A phenylalanine on a strand of the target, a DUF2314 domain-containing protein from Bacillus, lay where all three CDRs of a nanobody met. Around it were further strand residues and an acidic helix. All structures and binding effects described here were computed, and experiments might show otherwise.

Target sequence: MTWYLDNVYELNKEAPYTFYLPSSEVLEKLKVGDLVKLIFVSKNEEEDGFNGERMWVEIIERNEKKFVGELSNEPYRLDLKIGDKISFGMENICGARRSRVSNAGA

Starting nanobody: QVQLVESGGGLVQSGDSLRLSCTASGRSIGLSVMGWYRQAPGKRRELVADIRSNGITDYADSVKGRFTISRDNTKDTVYLQMNSLKPEDTAVYYCNAFDRIIFPNYWGKGTQVTVSS

Structure prediction before any mutation:
């Protein structure tokens, strides 16, 4: 099953009052261990049409505006697993949150 | 609410070309992923081609090189140029729109394409 990450800047531009982006301050401060939410778009295999899923990814590498992360939740439809590596950019991030202090032992 | 209306189908001979159109009403297609599906008698409906809002396209192997999908957002219209038609392209062709924010799919009622040898 093929999938791609959606461009959230395009979504915000078309729906600025209902689809919000993280602030530039939040995005600037993202680091290894933080969680980001990405939109995965795919074609349905058994049901016609397309599917969208918002999933969390833990950042494991950052170089300027480019990131590598690991999938943190199990998708409903995609052939991906927790821990799979996902490459993405600033334009793919629709949400963010800090890793919990209690998770520091991972 | 989106309504999709396909047009341009018909009866043609093997080797001919047709151009399908799908016009949306009720909302703009500017953010939608647009697609063409087809269903031949006794078969499952299959994706033929799709086009993202940024213009990236994808095609089924069976039509690659012969079919071209395009969009004109100013007219809320998506097209399928079908060249070198074969009898196995005979099907009802359906237009699809996928909303990238809330994820519903919308469908047209379809247009018949029949390719005789």
């Amino acid at each position: 099953m093929t999938w791609y990450l959606d461009n959230v800047y395009e979504l915000n531009k078309e729906a600025p009052y209902t689809f919000y982006l993280p602030s530039s301050e939040v995005l600037e401060k993202l680091k290894v261990g933080d969680l980001v939410k990405l939109i995965f778009v795919s074609k349905n295999e058994e049901e016609d049409g397309f599917n969208g899923e918002r999933m969390w990814v833990e950042i494991i590498e950052r170089n300027e505006k480019k990131f590598v992360g690991e999938l943190s939740n199990e998708p409903y439809r995609l052939d991906l697993k927790i821990g799979d590596k996902i490459s993405f950019g600033m334009e793919n991030i629709c949400g963010a949150r800090r890793s919990r202090v209690s998770n520091a032992g991972a | 609410q989106v309504q999709l209306v396909e047009s341009g189908g018909g009866l043609v001979q093997s080797g001919d070309s047709l151009r399908l159109s799908c016009t949306a009403s009720g909302r703009s297609i500017g953010l939608s992923v647009m697609g063409w599906y087809r269903q031949a008698p006794g078969k499952r409906r299959e994706l033929v081609a799709d086009i993202r809002s940024n213009g990236i396209t994808d095609y089924a192997d069976s039509v690659k090189g012969r079919f071209t999908i395009s969009r004109d957002n100013t007219k809320d219209t998506v097209y399928l140029q079908m060249n070198s038609l074969k009898p196995e392209d005979t099907a009802v062709y359906y237009c699809n729109a996928f909303d990238r924010i809330i994820f519903p799919n919308y469908w047209g009622k379809g247009t018949q394409v029949t390719v005789s040898s």

Numbering is sequential along each chain and follows no antibody scheme. The phenylalanine, target Phe50, touched binder Val33, Asp50 and Phe98. Binder Arg100 paired with target Asp6 and Glu10, while the framework leaned against target Asp48 and Gly49. Each variant was made from, and compared with, the best design so far, called the template.

## Variant 1: position 53

With S53H, the complex was predicted to be more stable. The CDR2 serine had hydrogen-bonded to Glu10 on the target helix. Histidine kept that bond and also packed against the glutamate, which plausibly explained the gain. S53H entered the template.

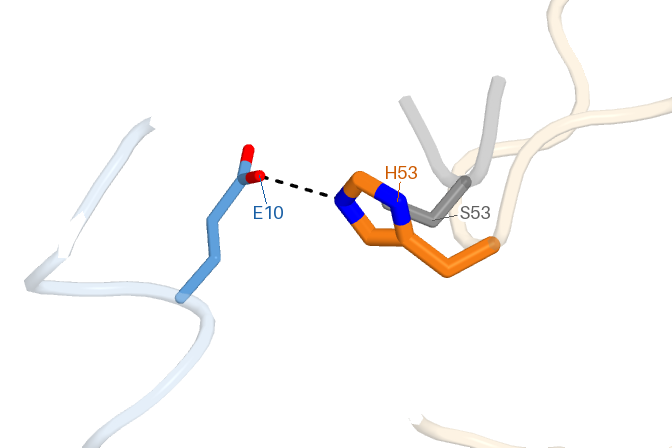
S53H beside target Glu10, with the old side chain gray, the new one orange and the target blue. Each close-up shows one of several predicted models, with close polar atoms joined by dashes; the description keeps to bonds found in a majority of the models.

## Variant 2: positions 52 and 103

R52E+F103Y left predicted affinity greatly diminished. Binder Arg52 had rested on target Tyr4, and binder Phe103 on target Ile39, Gly52, Glu53 and Arg54. No reliable pose emerged, so either the charge reversal near an acidic surface or the added hydroxyl could have been responsible.

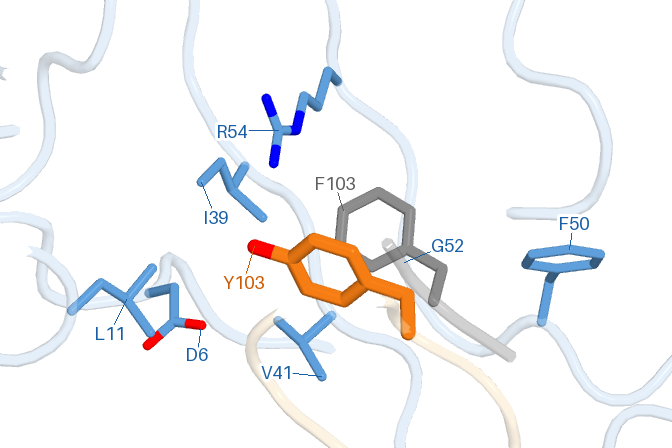
F103Y among target Ile39, Val41, Phe50, Gly52 and Arg54.

## Variant 3: positions 33, 98 and 100

Calculations indicated that V33I+F98L+R100Y strongly disfavored complex formation. The changes reshaped side chains touching target Phe50 and removed the charge that had paired with target Asp6 and Glu10. The binder could not be placed with confidence, and the effects were inseparable.

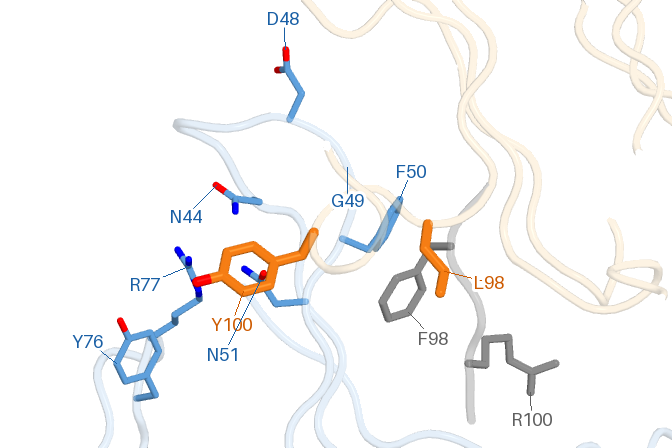
R100Y and F98L laid onto the template's pose, with target Asp48, Gly49, Phe50 and Asn51.

## Variant 4: positions 30 and 103

For the binder carrying G30S+F103L, modelled association was far weaker than the template's. Binder Ser30 found no lasting partner, and Leu103 lacked the phenylalanine's contact with target Arg54. Binder Tyr37 also left target Asp48 and Gly49, and binder Arg45 lost its salt bridge. New contacts elsewhere, including binder Phe98 with target Val41 and Gly52, evidently did not compensate.

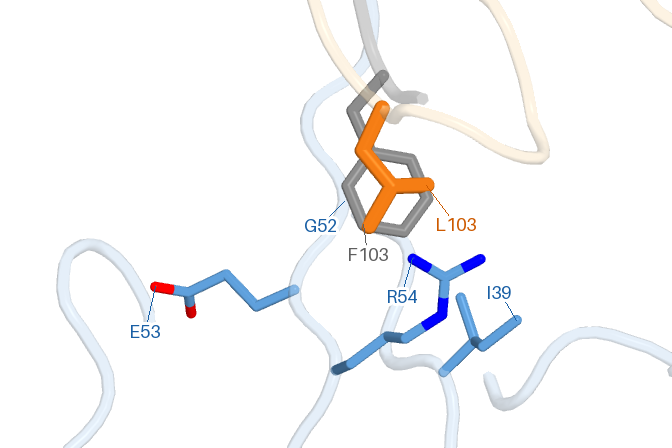
F103L against target Ile39, Gly52, Glu53 and Arg54.

## Variant 5: isoleucine at 98

With F98I, affinity was expected to fall sharply. The CDR3 ring had lain against target Phe50 and Asn51, and without it no dependable binding mode was found. This single change suggested that a branched aliphatic group could not replace a flat aromatic face here.

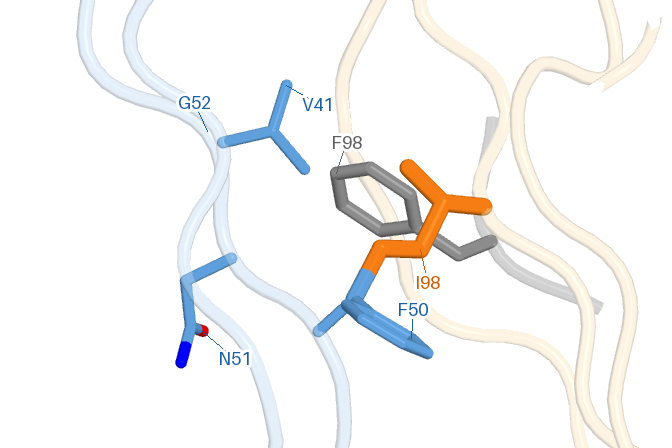
F98I near target Val41, Phe50, Asn51 and Gly52.

## Variant 6: positions 50 and 100

Once the binder acquired D50H+R100T, the computed complex was much less stable. Binder Asp50 had formed a salt bridge with target Lys43, as binder Arg100 had with target Asp6 and Glu10. Lost charge complementarity was a likely cause, although the new geometry remained uncertain.

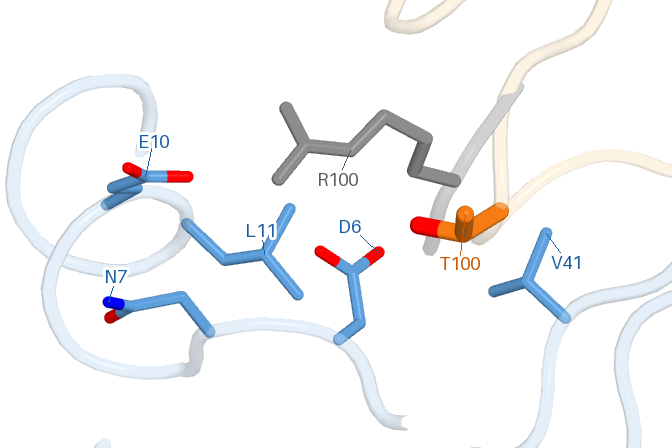
R100T laid onto the template's pose, near target Asp6, Glu10 and Leu11.

## Variant 7: positions 52 and 103

Predicted affinity after R52H+F103W stood far below the template's. Histidine offered less reach toward target Tyr4, and tryptophan may have been too bulky for the surface around target Ile39 and Gly52. Without a trustworthy pose, neither explanation could be checked.

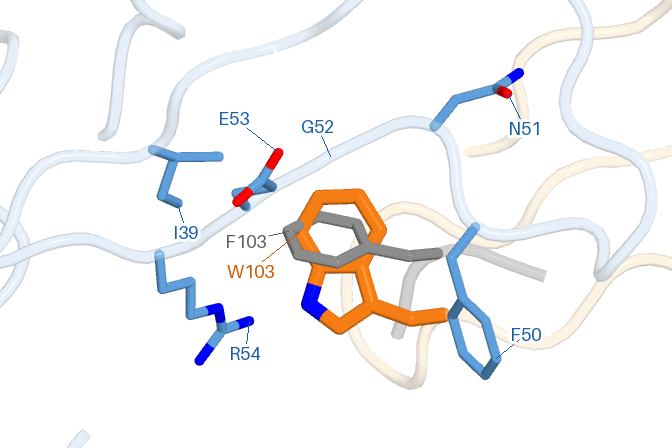
F103W with target Ile39 and the stretch from Phe50 to Arg54.

## Variant 8: glycine at 98

F98G was calculated to work heavily against complex formation. It removed the whole side chain that had met target Phe50 and Asn51, and the binder found no convincing orientation. An empty space and a more flexible CDR3 were both plausible penalties.

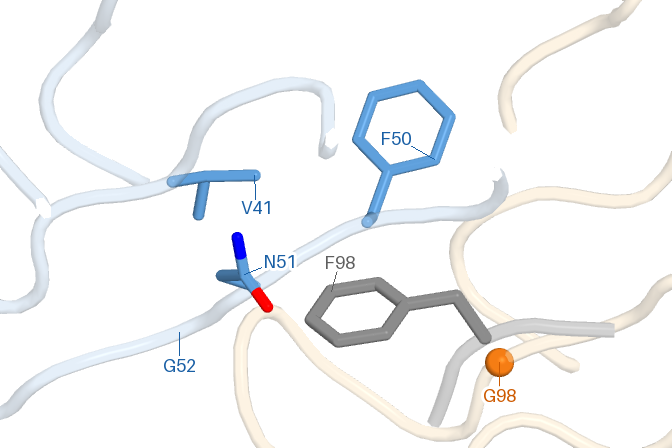
F98G laid onto the template's pose, with target Val41, Phe50, Asn51 and Gly52.

## Variant 9: positions 31, 54 and 58

With L31V+N54I+D58G, predicted association was strongly disfavored. Binder Val31 still touched target Leu11 and Glu14 but, unlike leucine, missed Ala15. Binder Ile54 gained packing on target Glu14, while binder Gly58 gave up a salt bridge to target Lys43. Binder Tyr37 and Arg52 lost their contacts too, suggesting a disturbance across the interface.

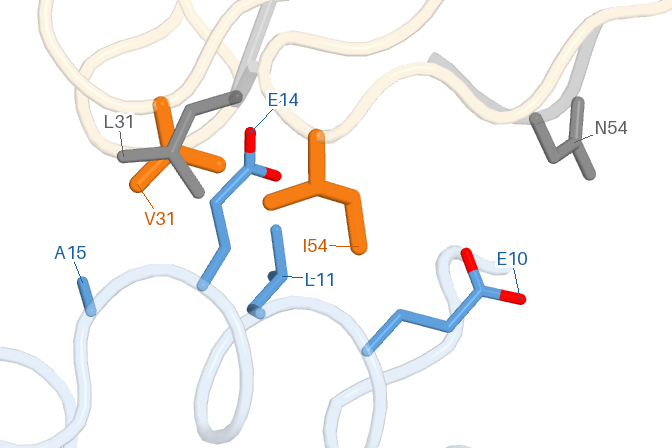
L31V and N54I facing target Glu10, Leu11, Glu14 and Ala15.

## Variant 10: positions 52 and 100

R52S+R100H was expected to lower affinity greatly. The binder's long arginines had reached target Tyr4 and the Asp6, Glu10 and Leu11 patch, respectively. Shorter, largely neutral replacements probably suited this acidic region poorly, though their placement was unresolved.

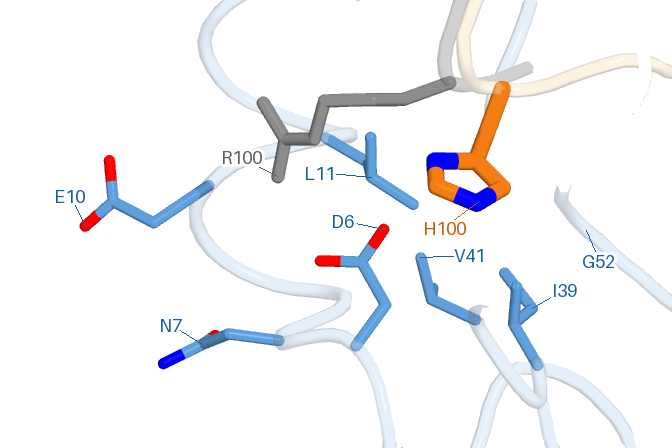
R100H near target Asp6, Asn7, Glu10 and Leu11.

## Variant 11: positions 31, 50 and 98

Given L31R+D50N+F98I, the complex was predicted to be far less stable. Binder Leu31 had packed on the target helix, and binder Asp50 had paired with target Lys43. No clear pose remained, but F98I had done as much alone, so the cost of its companions was unknown.

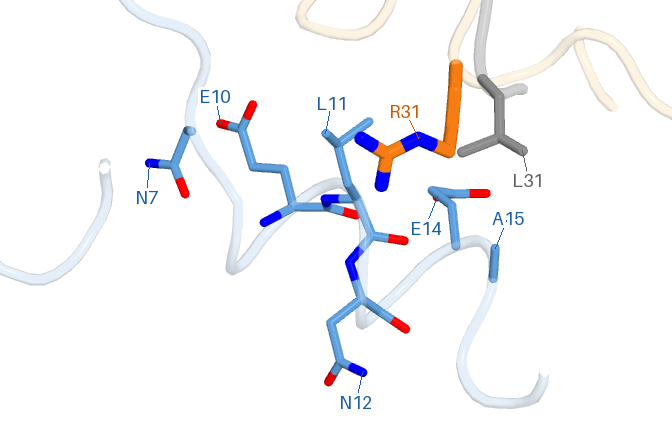
L31R laid onto the template's pose, beside target Glu10, Leu11, Glu14 and Ala15.

## Variant 12: positions 98 and 101

F98Y+I101A left computed affinity much reduced. Binder Tyr98 preserved the ring's packing and added a hydrogen bond to the backbone of target Gly52. Binder Ala101 kept its backbone bond to target Arg54 but lost contact with target Phe19. That lost hydrophobic packing may have contributed.

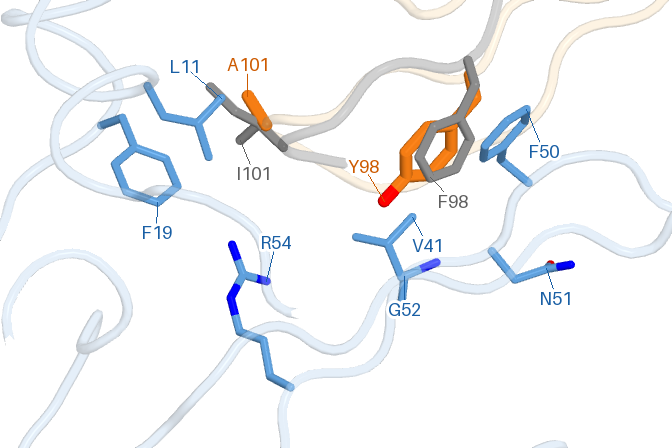
F98Y and I101A with target Phe19, Phe50, Gly52 and Arg54.

## Variant 13: tyrosine at 98

Calculations indicated that F98Y alone disfavored complex formation. Here the tyrosine touched target Val41 and Phe50, left Asn51 and made no hydrogen bond, so its hydroxyl may have been poorly accommodated. The milder loss implied that I101A had added to the previous penalty.

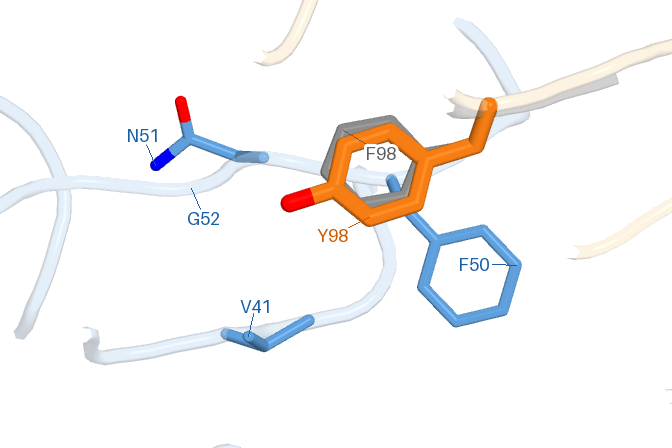
F98Y beside target Val41, Phe50, Asn51 and Gly52.

## Variant 14: positions 30 and 58

For the binder carrying G30L+D58N, modelled association was strongly favored over the template's. Binder Leu30 packed against target Glu14, which glycine had only grazed, while binder Asn58 exchanged the salt bridge to target Lys43 for a marginal contact. Binder Ile101 also reached target Leu11, and binder Arg45 bonded to the backbone of target Glu47. Fuller coverage of the helix was a reasonable explanation, though neither change was tested alone. Both joined S53H in the template.

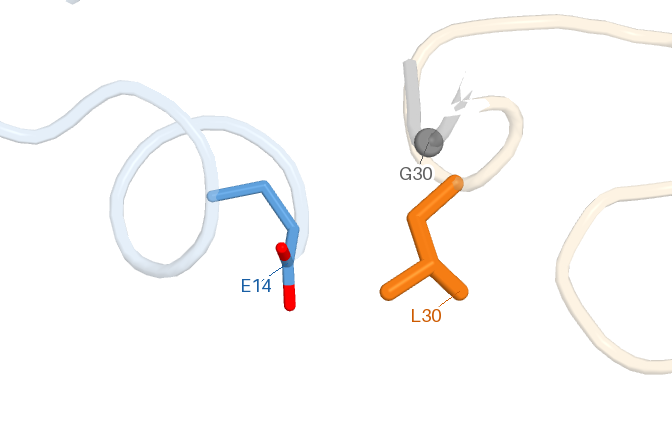
G30L beside target Glu14.

## Variant 15: positions 53, 58 and 104

With H53S+N58D+P104K, affinity was expected to drop steeply. The hydrogen bond to target Glu10 passed from binder position 53 to Asn54, and the restored binder Asp58 did not recover its salt bridge. Binder Lys104 met target Phe50, but binder Leu30 and Tyr37 lost their contacts, as though the nanobody had shifted.

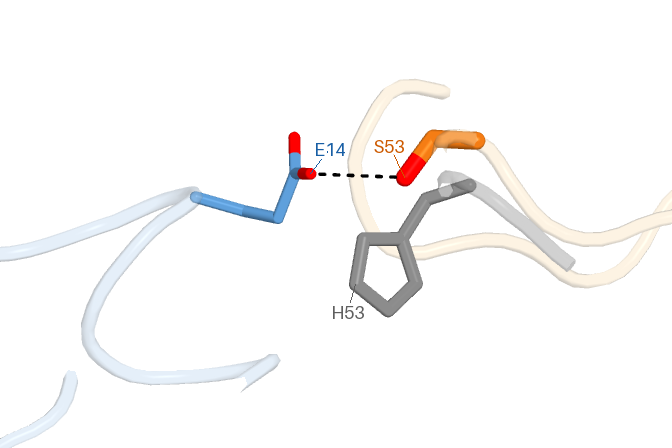
H53S near target Glu14, with the old binder laid onto the new pose.

## Variant 16: positions 32, 53 and 104

On acquiring S32L+H53S+P104E, the binder was predicted to form a more stable complex. Binder Ser53 hydrogen-bonded to target Glu10 as histidine had, and positions 32 and 104 had no persistent target contact before or after. The contacts did not explain the gain. This variant became the template.

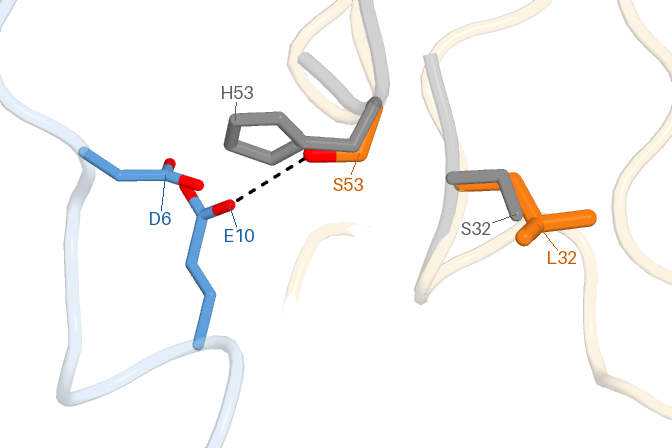
H53S and S32L with target Asp6 and Glu10.

## Variant 17: positions 52 and 101

R52I+I101D greatly diminished predicted affinity. Binder Ile101 had lain against target Leu11 and Phe19, where a carboxylate would probably be costly to bury. Binder Arg52, the partner of target Tyr4, was replaced as well, and no credible pose distinguished the effects.

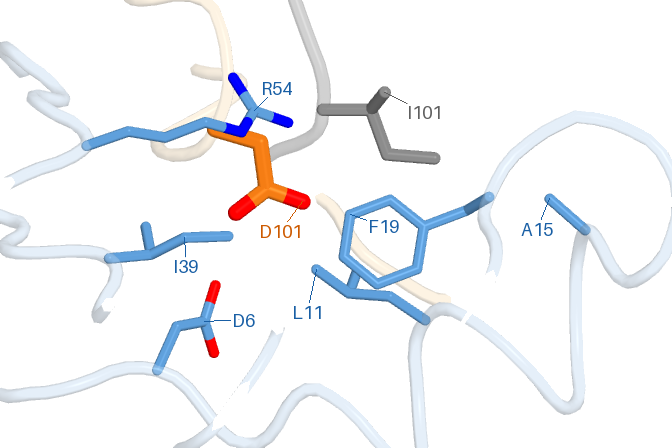
I101D laid onto the template's pose, near target Leu11, Phe19 and Arg54.

## Variant 18: positions 52 and 98

By calculation, R52S+F98R strongly disfavored complex formation. It shortened the side chain facing target Tyr4 and put a charge where the binder's ring had met target Val41, Phe50 and Asn51. Either could have mattered, since the binding mode was left undefined.

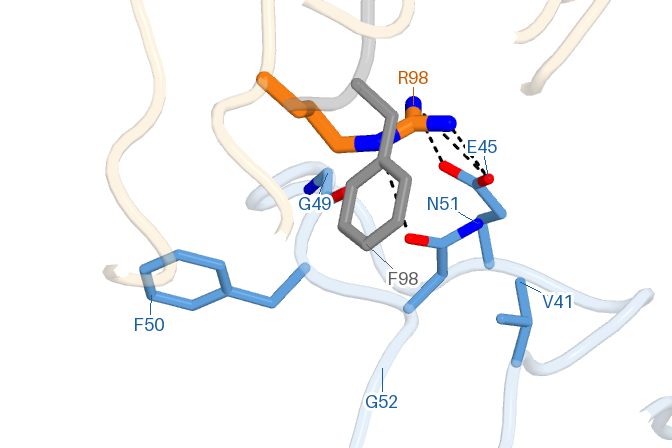
F98R among target Val41, Gly49, Phe50 and Asn51.

## The resulting design

Variant 16 was the best overall, with predicted binding far better than the start. It carried G30L+S32L+D58N+P104E, position 53 having returned to serine.

Final nanobody: QVQLVESGGGLVQSGDSLRLSCTASGRSILLLVMGWYRQAPGKRRELVADIRSNGITNYADSVKGRFTISRDNTKDTVYLQMNSLKPEDTAVYYCNAFDRIIFENYWGKGTQVTVSS

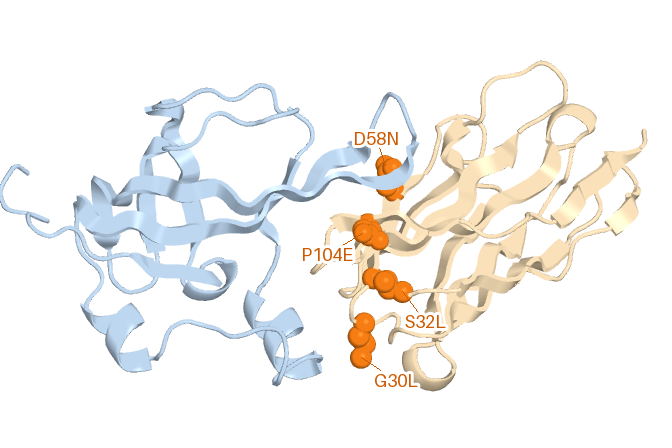
The final complex, with the target pale blue, the binder pale orange and side chains that differ from the start as orange spheres.

The predictions favored a hydrophobic CDR3 with a positive charge beside it. The firmest evidence concerned binder Phe98, against target Val41, Phe50 and Asn51, where isoleucine, glycine and even tyrosine each fared worse alone. Combined changes also supported keeping binder Phe103 on the target strands, Ile101 against target Leu11 and Phe19, Arg100 opposite target Asp6 and Glu10, and Arg52 over target Tyr4.

Along the target helix, the preferred design offered leucines at binder positions 30 and 31 and a hydrogen-bonding side chain, serine or histidine, at 53. A salt bridge from binder position 58 was dispensable. Framework Tyr37 and Arg45, beside target Asp48, were never changed, but every variant seen to lose the Tyr37 contacts was predicted to bind far more weakly. The calculations thus favored extending the packing at the rim, and argued against removing the interface arginines or shrinking, enlarging or charging the hydrophobic side chains that CDR3 presented to the target.